A tryptophan sits on one of the target's strands, its broad indole ring surrounded by valines, with an arginine next in the chain. The target is a bacterial single-stranded DNA-binding protein, from a family that coats and protects exposed DNA, and the binder is a helical minibinder of 67 residues.

Target sequence: MNKAILIGNLVADPETRTTPSGVMVCQFRIAVQRRFANQQGVREADFLNIVAWRQLAELCSRYLSKGRKVAVEGSIQTRSYDAQDGSKRYATEIIADNVEFLGSQQGEKPRADNPPPPPEPSGYVPDADGFTDVEDDELPF

Starting binder sequence: SDYSLYASLLGNPEFLRAFDDYLRRQIRELAREYGISEEEADRYLDKDGPAFNRIFMAFVREWLARN

Here is the predicted structure of the unmutated complex.
Amino acid sequence: MNKAILIGNLVADPETRTTPSGVMVCQFRIAVQRRFANQQGVREADFLNIVAWRQLAELCSRYLSKGRKVAVEGSIQTRSYDAQDGSKRYATEIIADNVEFLGSQQGEKPRADNPPPPPEPSGYVPDADGFTDVEDDELPF
Amino acid sequence: SDYSLYASLLGNPEFLRAFDDYLRRQIRELAREYGISEEEADRYLDKDGPAFNRIFMAFVREWLARN
């Protein structure tokens, strides 16, 4: 089993590219704050590199920016390499299977006198199932 | 130091072109194995993100071993 589940904030805007055939890829880095402060009272962060492909890449490219909070589910890929000083170094990347865009990155907590937002009414969904299976290639005949 | 191996690889046009070629070969093999069209095989990978991601991770391992 190889699974990572991470919650953190983007350290910079994501970078997006396409392959020559048009396959979209998006990469970004998140800071995952450690649970406890160190001896100086500072909560250090772990920085993790995330790669998303295809439709997930498009969503990440569209909705993510520096400081945004996300949950990432994916697989870990590690690689060793030799640094310029001759020491062996390790790179760790997360290949995202899913990314959830969490709430406002500025709103860490509700204020004491700020009630939780009312639940949204079950939304008006414009003629909601704009999807249709009819044009899918599931019926090749 | 730069801890983002993938930033380096994904910024390399040769890497991206080689991945495109590799991906297309994987799609052809999948289509042949299951007796479906390449378009159907590609659509399967488009709907199964983890399967696509395994192909990418395998390609990275082969690329780094060769380069």
């Amino acid at each position: 089993m190889n699974k990572a589940i991470l919650i953190g904030n983007l350290v910079a805007d994501p970078e997006t590219r396409t392959t020559p055939s048009g396959v979209m890829v998006c990469q970004f880095r998140i800071a995952v704050q450690r649970r406890f402060a160190n001896q100086q009272g500072v909560r250090e962060a772990d920085f993790l590199n995330i790669v998303a492909w295809r439709q997930l890449a498009e969503l990440c490219s569209r909705y993510l920016s520096k400081g945004r909070k996300v949950a990432v589910e994916g697989s870990i890929q590690t690689r060793s390499y030799d640094a310029q000083d001759g020491s062996k170094r390790y790179a760790t990347e997360i290949i995202a299977d899913n990314v959830e865009f969490l709430g406002s990155q500025q709103g860490e907590k509700p204020r004491a006198d700020n009630p939780p937002p009312p639940p949204e009414p079950s939304g008006y969904v414009p003629d909601a199932d704009g999807f249709t299976d009819v044009e899918d290639d599931e019926l090749p005949f | 130091s730069d801890y983002s191996l993938y930033a380096s690889l994904l910024g390399n046009p040769e890497f991206l072109r080689a991945f495109d070629d590799y991906l297309r070969r994987q799609i052809r093999e999948l289509a042949r194995e299951y007796g479906i069209s390449e378009e159907e095989a590609d659509r399967y990978l488009d709907k199964d993100g983890p399967a696509f991601n395994r192909i990418f991770m395998a390609f990275v391992r082969e690329w780094l071993a060769r380069n």

Nothing here has been assayed: every structure and every effect on binding is a model's prediction.

The tryptophan is target Trp53, and in the starting complex the binder's Leu10, Phe19, Phe52 and Phe56 gather around it. Binder helix 1 lies across the strands bearing target Val51, Glu93 and Ile95, while helix 2 reaches target Thr19 and Ser21. Helix 3 offers two aspartates to target Arg54, and helix 4 runs from target Asp97 toward Gln77 and Arg79. Each mutant carries one script-chosen mutation in the best binder so far, called the incumbent.

## Asp20Trp

Binder Asp20, in helix 2, rests against target Thr19 and Ser21, hydrogen-bonding to both side chains and to the Ser21 backbone. When Asp20Trp is assessed, the binder is predicted to fall far short of the incumbent. No reliable bound arrangement emerges, so there are no new contacts to read. A bulky indole probably cannot replace a small carboxylate that accepts hydrogen bonds. Asp20 stays.

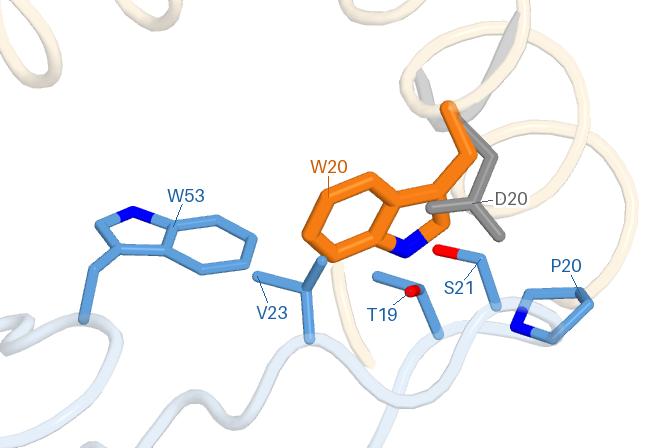
Asp20Trp laid onto the incumbent's pose, with the old side chain in gray, the new one in orange, and target Thr19, Pro20, Ser21, Val23 and Trp53 in blue. These views use one predicted model apiece and draw its polar contacts as dashes; the description keeps to bonds found in a majority of the models.

## Asp20Tyr

Tyrosine now replaces the same aspartate beside target Thr19 and Ser21. As long as Asp20Tyr is included, the binder is expected to trail the incumbent by a wide margin. Its position on the target is again uncertain. Tyrosine can hydrogen-bond, but its hydroxyl sits at the end of a long, rigid side chain and presumably overshoots the aspartate's partners. The mutation is dropped.

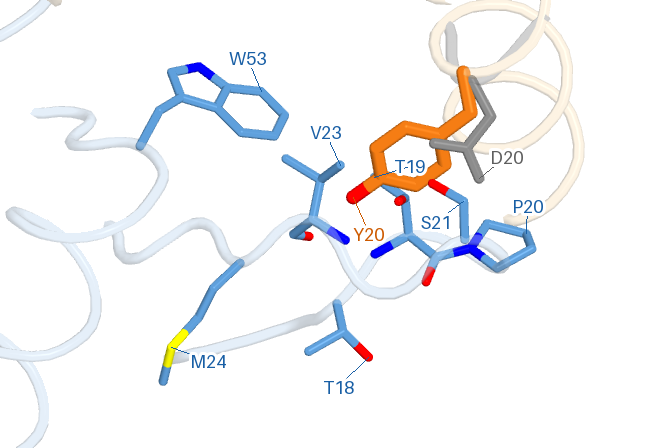
Asp20Tyr laid onto the incumbent's pose, with target Thr19, Pro20, Ser21 and Trp53.

## Ser4Tyr

Binder Ser4, in the loop before helix 1, only grazes target Asn49 and Glu93. Ser4Tyr is predicted to be roughly binding-neutral. The ring settles against target Arg29 and Asn49, and binder Asp46 gains packing against target Arg54. Added contact need not mean added affinity, perhaps because covering polar groups costs them their water. The incumbent stands.

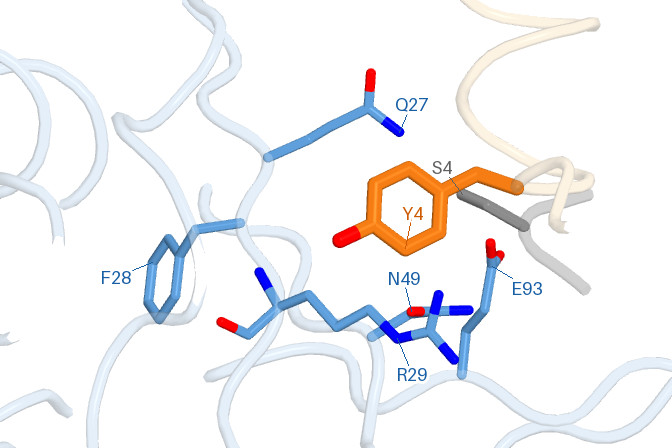
Ser4Tyr with target Gln27, Arg29, Asn49 and Glu93.

## Tyr6Phe

Binder Tyr6, in helix 1, lies on target Val51, Glu93 and Ile95. Its hydroxyl hydrogen-bonds to target Gln77, and its backbone to Glu93. So, Tyr6Phe versus the incumbent: the mutant is predicted to bind tighter.

The ring keeps its neighbours and the backbone bond, and now leans on Gln77, while binder Met57 loses touch with target Ser75. A plausible reading is that the hydroxyl costs more to bury beside this hydrophobic patch than its hydrogen bond repays. This mutant becomes the incumbent.

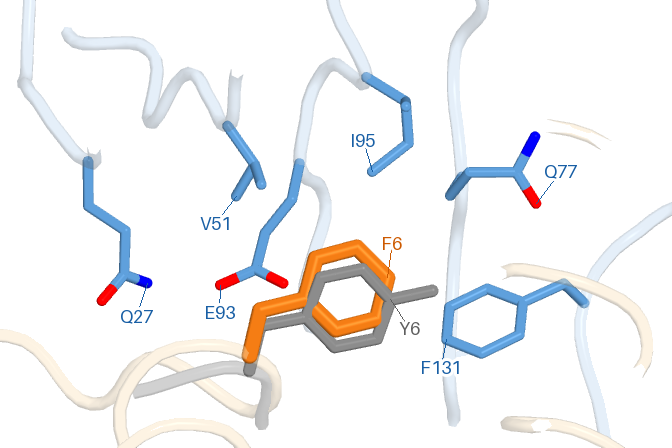
Tyr6Phe with target Val51, Gln77, Glu93 and Ile95, the old binder laid onto the new pose.

## Val60Ile

Binder Val60, in helix 4, touches target Gln77 in the starting design but has no consistent partner in the incumbent. The Val60Ile mutant probably binds the target worse, according to the prediction. Isoleucine merely brushes target Arg79, so its extra carbon seems to buy little, though the contacts do not explain the loss. Val60 stays.

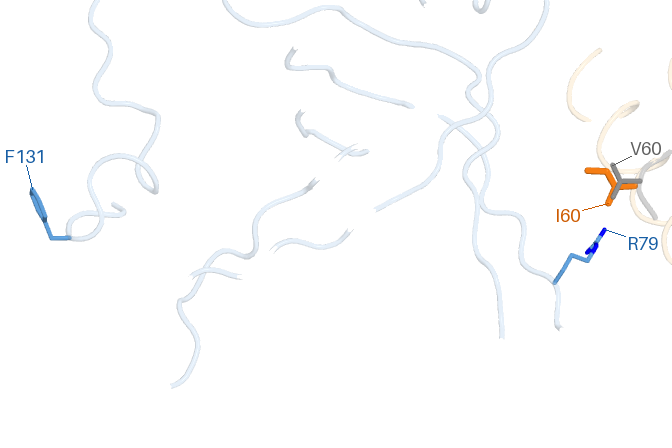
Val60Ile with target Arg79 and Phe131.

## Val60Ala

Val60Ala shrinks the same valine, which has no lasting hold on the target. The modelled interface is likely worse than the incumbent's. Alanine makes only glancing contact with target Gln77, and binder Tyr3 comes off target Tyr81. Since both a larger and a smaller residue fare worse, valine may be the size that best seats helix 4, and it is retained.

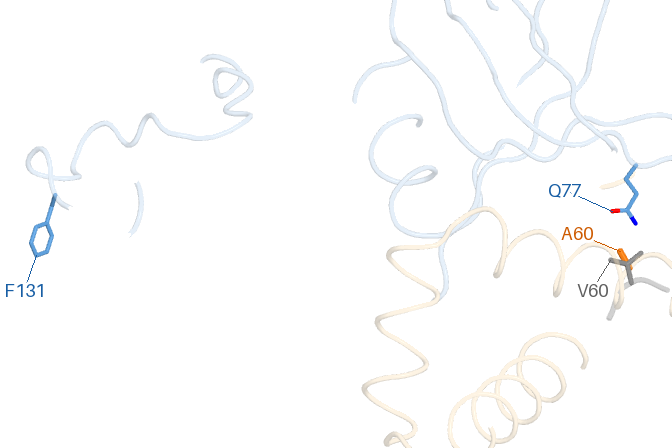
Val60Ala with target Gln77 and Phe131.

## Phe19Asn

Binder Phe19, in helix 2, presses against target Trp53. With Phe19Asn assessed, the binder is computed to underperform the incumbent severely, and it cannot be placed on the target with confidence. A short polar amide is probably a poor cover for the indole, and it may also loosen the binder's own hydrophobic packing. Phe19 stays.

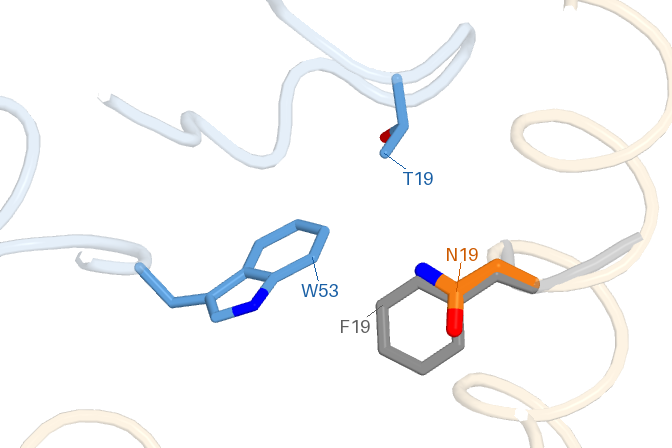
Phe19Asn laid onto the incumbent's pose, with target Thr19 and Trp53.

## Arg17Glu

Binder Arg17, in helix 2, just reaches target Pro20. With Arg17Glu included, the binder is expected to track the incumbent closely. Glutamate makes the same faint contact. Reversing the charge probably matters little because neither residue has a charged partner on the target. The mutation is not kept.

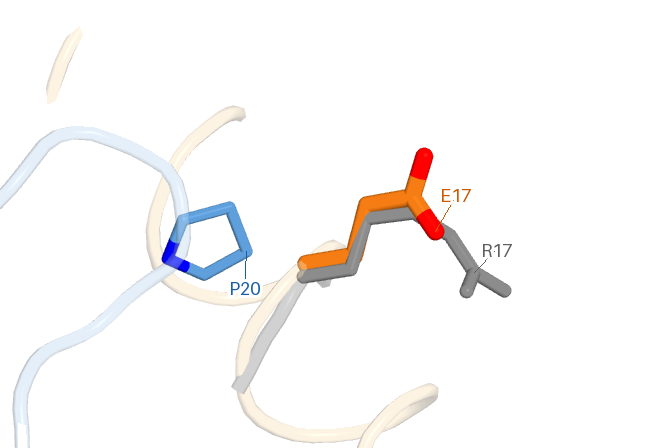
Arg17Glu with target Pro20.

## Asp20Lys

This charge reversal falls on binder Asp20, the hydrogen-bond partner of target Thr19 and Ser21. Asp20Lys is a large predicted loss for binding, and it yields no trustworthy complex. Lysine is long, and its ammonium group donates hydrogen bonds but cannot accept them, so it presumably fails to rebuild the aspartate's network. The incumbent is unchanged.

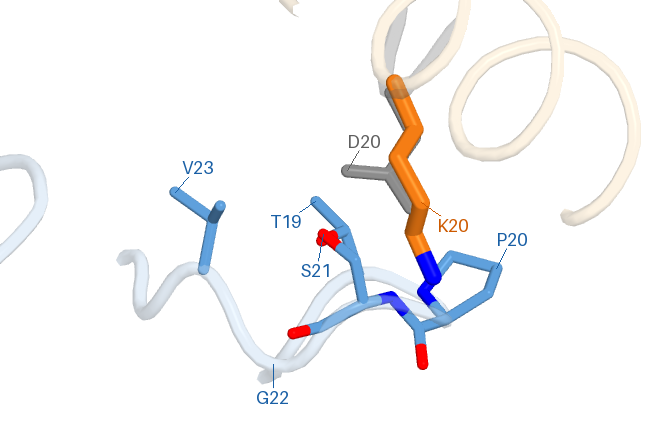
Asp20Lys laid onto the incumbent's pose, with target Thr19, Pro20, Ser21 and Val23.

## Met57Asn

Binder Met57, in helix 4, lies against target Gln77 and Ile95. Set Met57Asn against the incumbent, and the mutant is predicted to bind more weakly.

Asparagine keeps Gln77 and gains a bond from its backbone to target Arg79, but gives up Ile95. Binder Leu5 and Val60 pick up target Ala91 and Arg79 respectively, while binder Phe6 loses Gln77. These scattered gains apparently do not replace methionine's nonpolar cover of Ile95. Met57 stays.

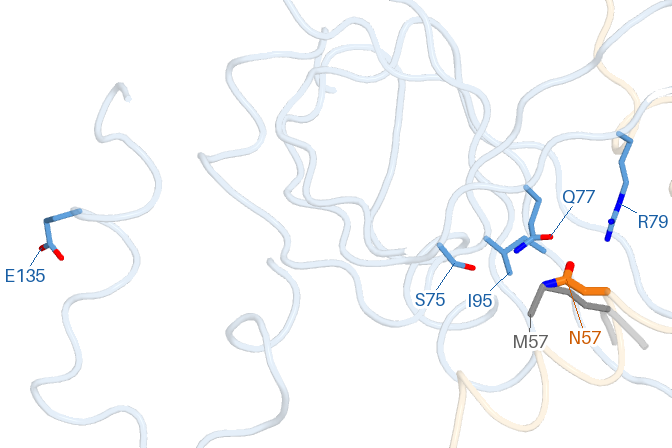
Met57Asn with target Ser75, Gln77, Arg79 and Ile95.

## Ser1Phe

Ser1, at the binder's amino terminus, makes no regular contact with the target. In the model, the Ser1Phe mutant probably binds worse than the incumbent. The ring skims target Arg29 and Phe47, which offers no clear explanation, although a hydrophobic group left mostly exposed is seldom useful. Serine is retained.

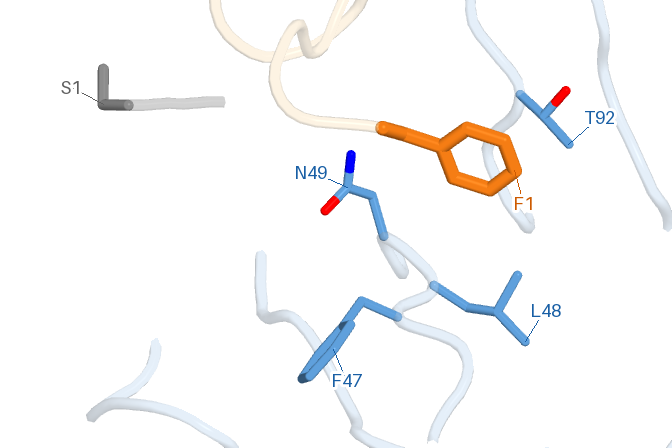
Ser1Phe with target Phe47, Leu48, Asn49 and Thr92, the old binder laid onto the new pose.

## Leu5Phe

Binder Leu5, in helix 1, leans on target Arg79 and hydrogen-bonds through its backbone to target Glu93. The computed interface for Leu5Phe is likely better than the incumbent's.

Phenylalanine preserves both interactions and adds packing against Glu93. Charged residues still offer surfaces to pack against, and a flat ring may cover the carbon stems of arginine and glutamate better than a branched leucine does. The new incumbent carries Leu5Phe+Tyr6Phe.

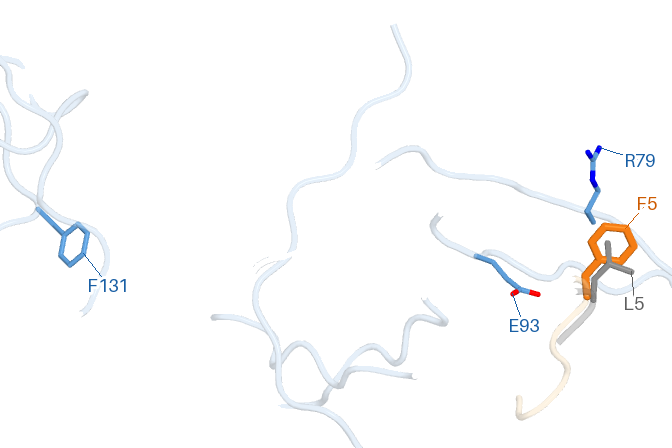
Leu5Phe with target Arg79, Glu93 and Phe131.

## Phe52Asn

Binder Phe52, in helix 4, nestles against target Trp53 and Arg54. On assessment, Phe52Asn is predicted to perform far below the incumbent, with no dependable docking arrangement. As at binder position 19, the likely cause is the loss of a large nonpolar face beside the tryptophan. Phe52 stays.

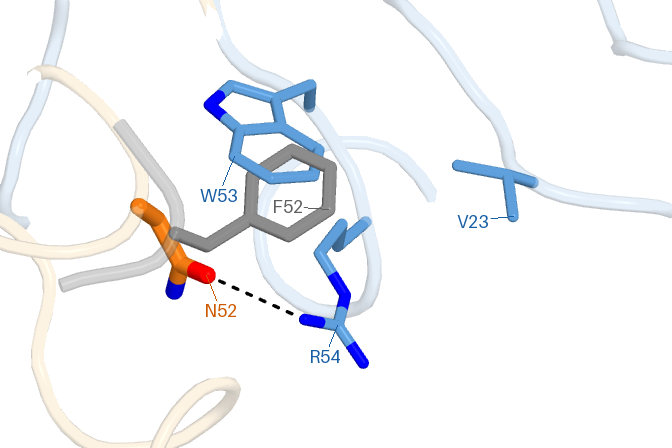
Phe52Asn with target Val23, Trp53 and Arg54.

## Gly49Ile

Binder Gly49, at the start of helix 4, scarcely meets target Asp97. As long as Gly49Ile is present, the binder is expected to outbind the incumbent.

Isoleucine fits against target Leu56 and Asp97. Nearby, binder Asp46 gains hydrogen bonds to the backbone of target Gln55 through both its side chain and its own backbone. Farther away, the backbone of binder Tyr3 bonds to target Asn49. The new side chain probably fills a gap beside Leu56 and helps the neighbouring segment settle. The incumbent is now Leu5Phe+Tyr6Phe+Gly49Ile.

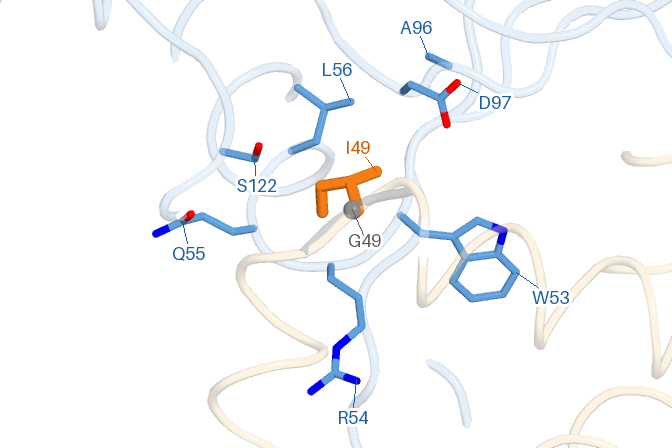
Gly49Ile with target Arg54, Gln55, Leu56 and Asp97, the old binder laid onto the new pose.

## Leu45Tyr

Binder Leu45, in helix 3, has marginal contact with target Arg54. Leu45Tyr is about neutral for predicted binding. Tyrosine engages Arg54 just as lightly, while binder Asp46 loses its backbone-to-backbone bond with target Gln55 and binder Leu64 leaves target Arg79. Neither contact appears decisive in this mutant. The mutation is not carried forward.

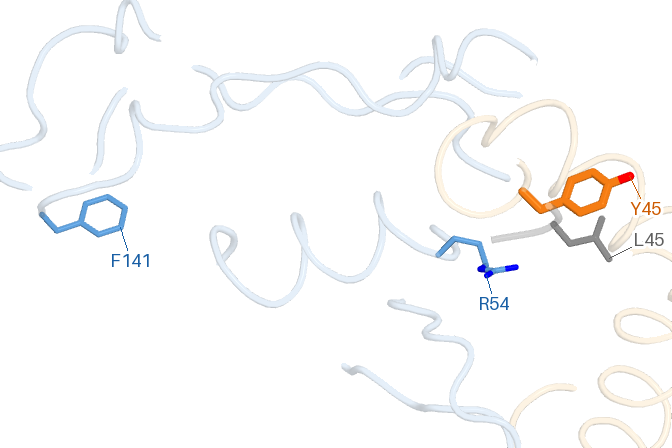
Leu45Tyr with target Arg54 and Phe141.

## Leu30Val

Binder Leu30, in helix 2, has no persistent target partner. So, Leu30Val versus the incumbent: they are predicted to bind about the same. Valine finds no partner either, and a modest hydrophobic swap outside the contact surface seems to be tolerated. The incumbent keeps leucine.

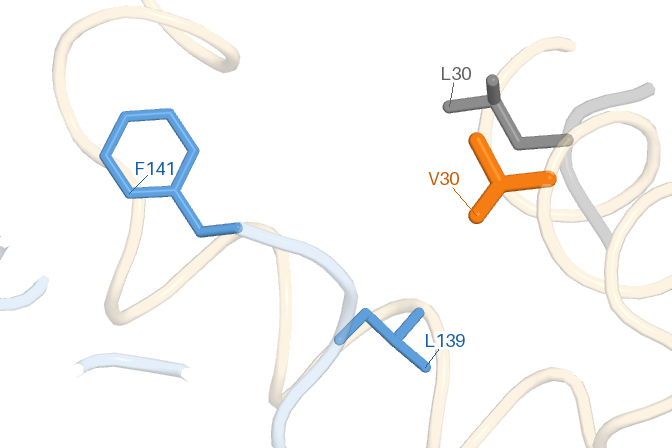
Leu30Val with target Leu139 and Phe141.

## Phe6Ala

Binder Phe6 covers target Val51, Gln77, Glu93 and Ile95, with its backbone bonded to Glu93. The Phe6Ala mutant, as modelled, probably binds worse than the incumbent.

Alanine holds none of those contacts. Binder Phe56 gains target Ile95, and binder Met57 gains target Ser75 and a backbone bond to Gln77. However, binder Tyr3 loses its bond to target Asn49, and binder Asp46 loses its packing with target Arg54 and its backbone-to-backbone bond with Gln55. Read alongside Tyr6Phe, this suggests that the ring is what matters here, and that removing it shifts the wider interface. Phe6 stays.

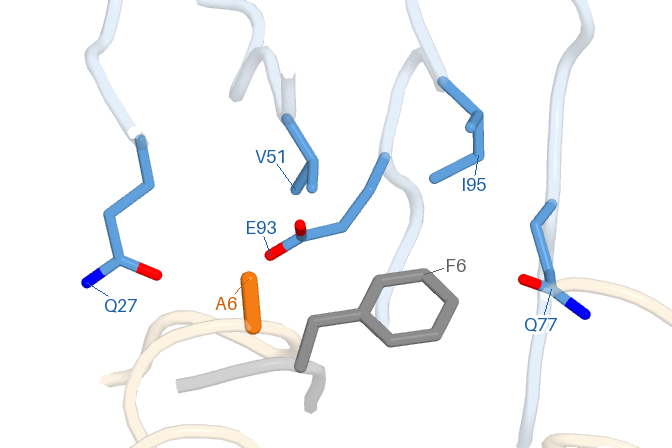
Phe6Ala with target Val51, Gln77, Glu93 and Ile95.

## Asp48Pro

Binder Asp48, in the loop between helices 3 and 4, has no stable contact with the target. The predicted interface for Asp48Pro is likely much worse than the incumbent's.

Proline does not engage the target either, but its neighbours change. Binder Asp46 loses its packing and side-chain hydrogen bond with target Gln55, and binder Ile49 parts from target Leu56, although the backbone of binder Asp42 gains a bond to target Arg54. Proline restricts the backbone and lacks an amide hydrogen, so it probably distorts the turn that positions these residues. Asp48 stays.

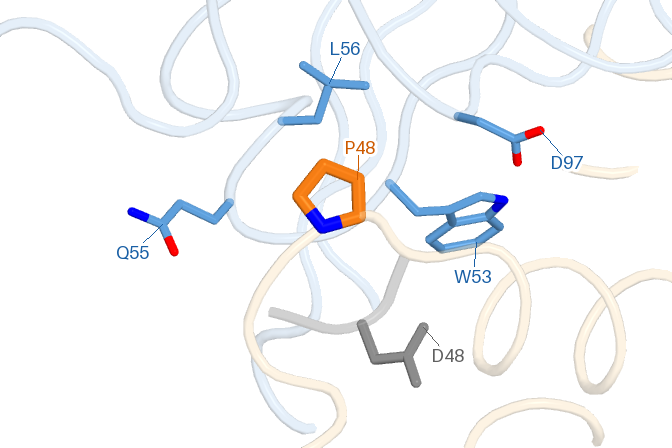
Asp48Pro with target Trp53, Gln55, Leu56 and Asp97, the old binder laid onto the new pose.

## Asp20Val

Valine is close in size to binder Asp20, which bonds to target Thr19 and Ser21. Once Asp20Val is assessed, the binder is predicted to lag far behind the incumbent, and no convincing placement is found. Because a compact residue fails as the large ones do, lost carboxylate hydrogen bonds are a likelier common cause than bulk alone. The mutation is discarded.

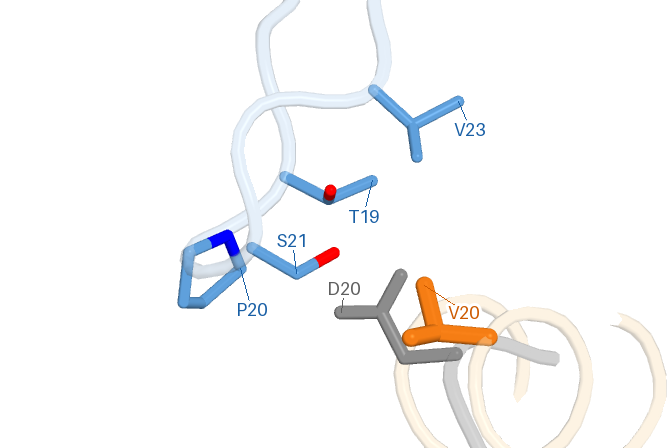
Asp20Val with target Thr19, Pro20, Ser21 and Val23.

## The resulting binder and what the target favors

The best design overall is Leu5Phe+Tyr6Phe+Gly49Ile. It is predicted to bind far better than the starting design, and its interface is modelled with confidence.

Final binder sequence: SDYSFFASLLGNPEFLRAFDDYLRRQIRELAREYGISEEEADRYLDKDIPAFNRIFMAFVREWLARN

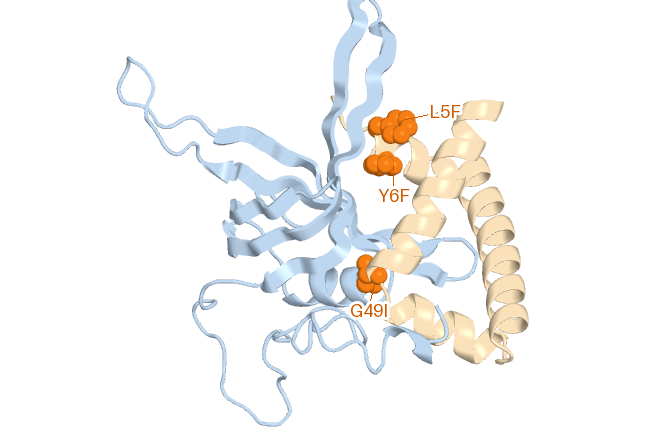
The whole final complex, with the target in pale blue, the binder in pale orange, and the side chains of Leu5Phe+Tyr6Phe+Gly49Ile as orange spheres.

The predictions favor a hydrophobic centre around target Trp53. Binder Phe19 and Phe52 supply aromatic faces that asparagine cannot replace, supported by Leu10 and Phe56, which are untested. Along the adjoining strands, the preference is for phenylalanine at binder position 6, over target Val51 and Ile95, and at position 5, against target Arg79. Nonpolar reach is also favored at binder Met57, toward target Ile95, and at binder Ile49, toward target Leu56.

At the edges, the predictions favor well-placed polar groups. The clearest is binder Asp20, whose short carboxylate meets target Thr19 and Ser21 and for which every replacement tried is far worse. Binder Asp42 and Asp46 form salt bridges with target Arg54, and binder Asn53 bonds to target Asp97 and the Ala96 backbone, though no mutant tests these directly.

The predictions argue against shrinking the central hydrophobic residues or making them polar, putting proline at binder position 48, resizing Val60, or hanging a phenylalanine on the amino terminus. The peripheral changes at binder positions 4, 17, 30 and 45 bring no clear benefit. What they favor is better-fitting nonpolar surface at positions already facing the target, with the polar anchors and the turn into helix 4 left intact.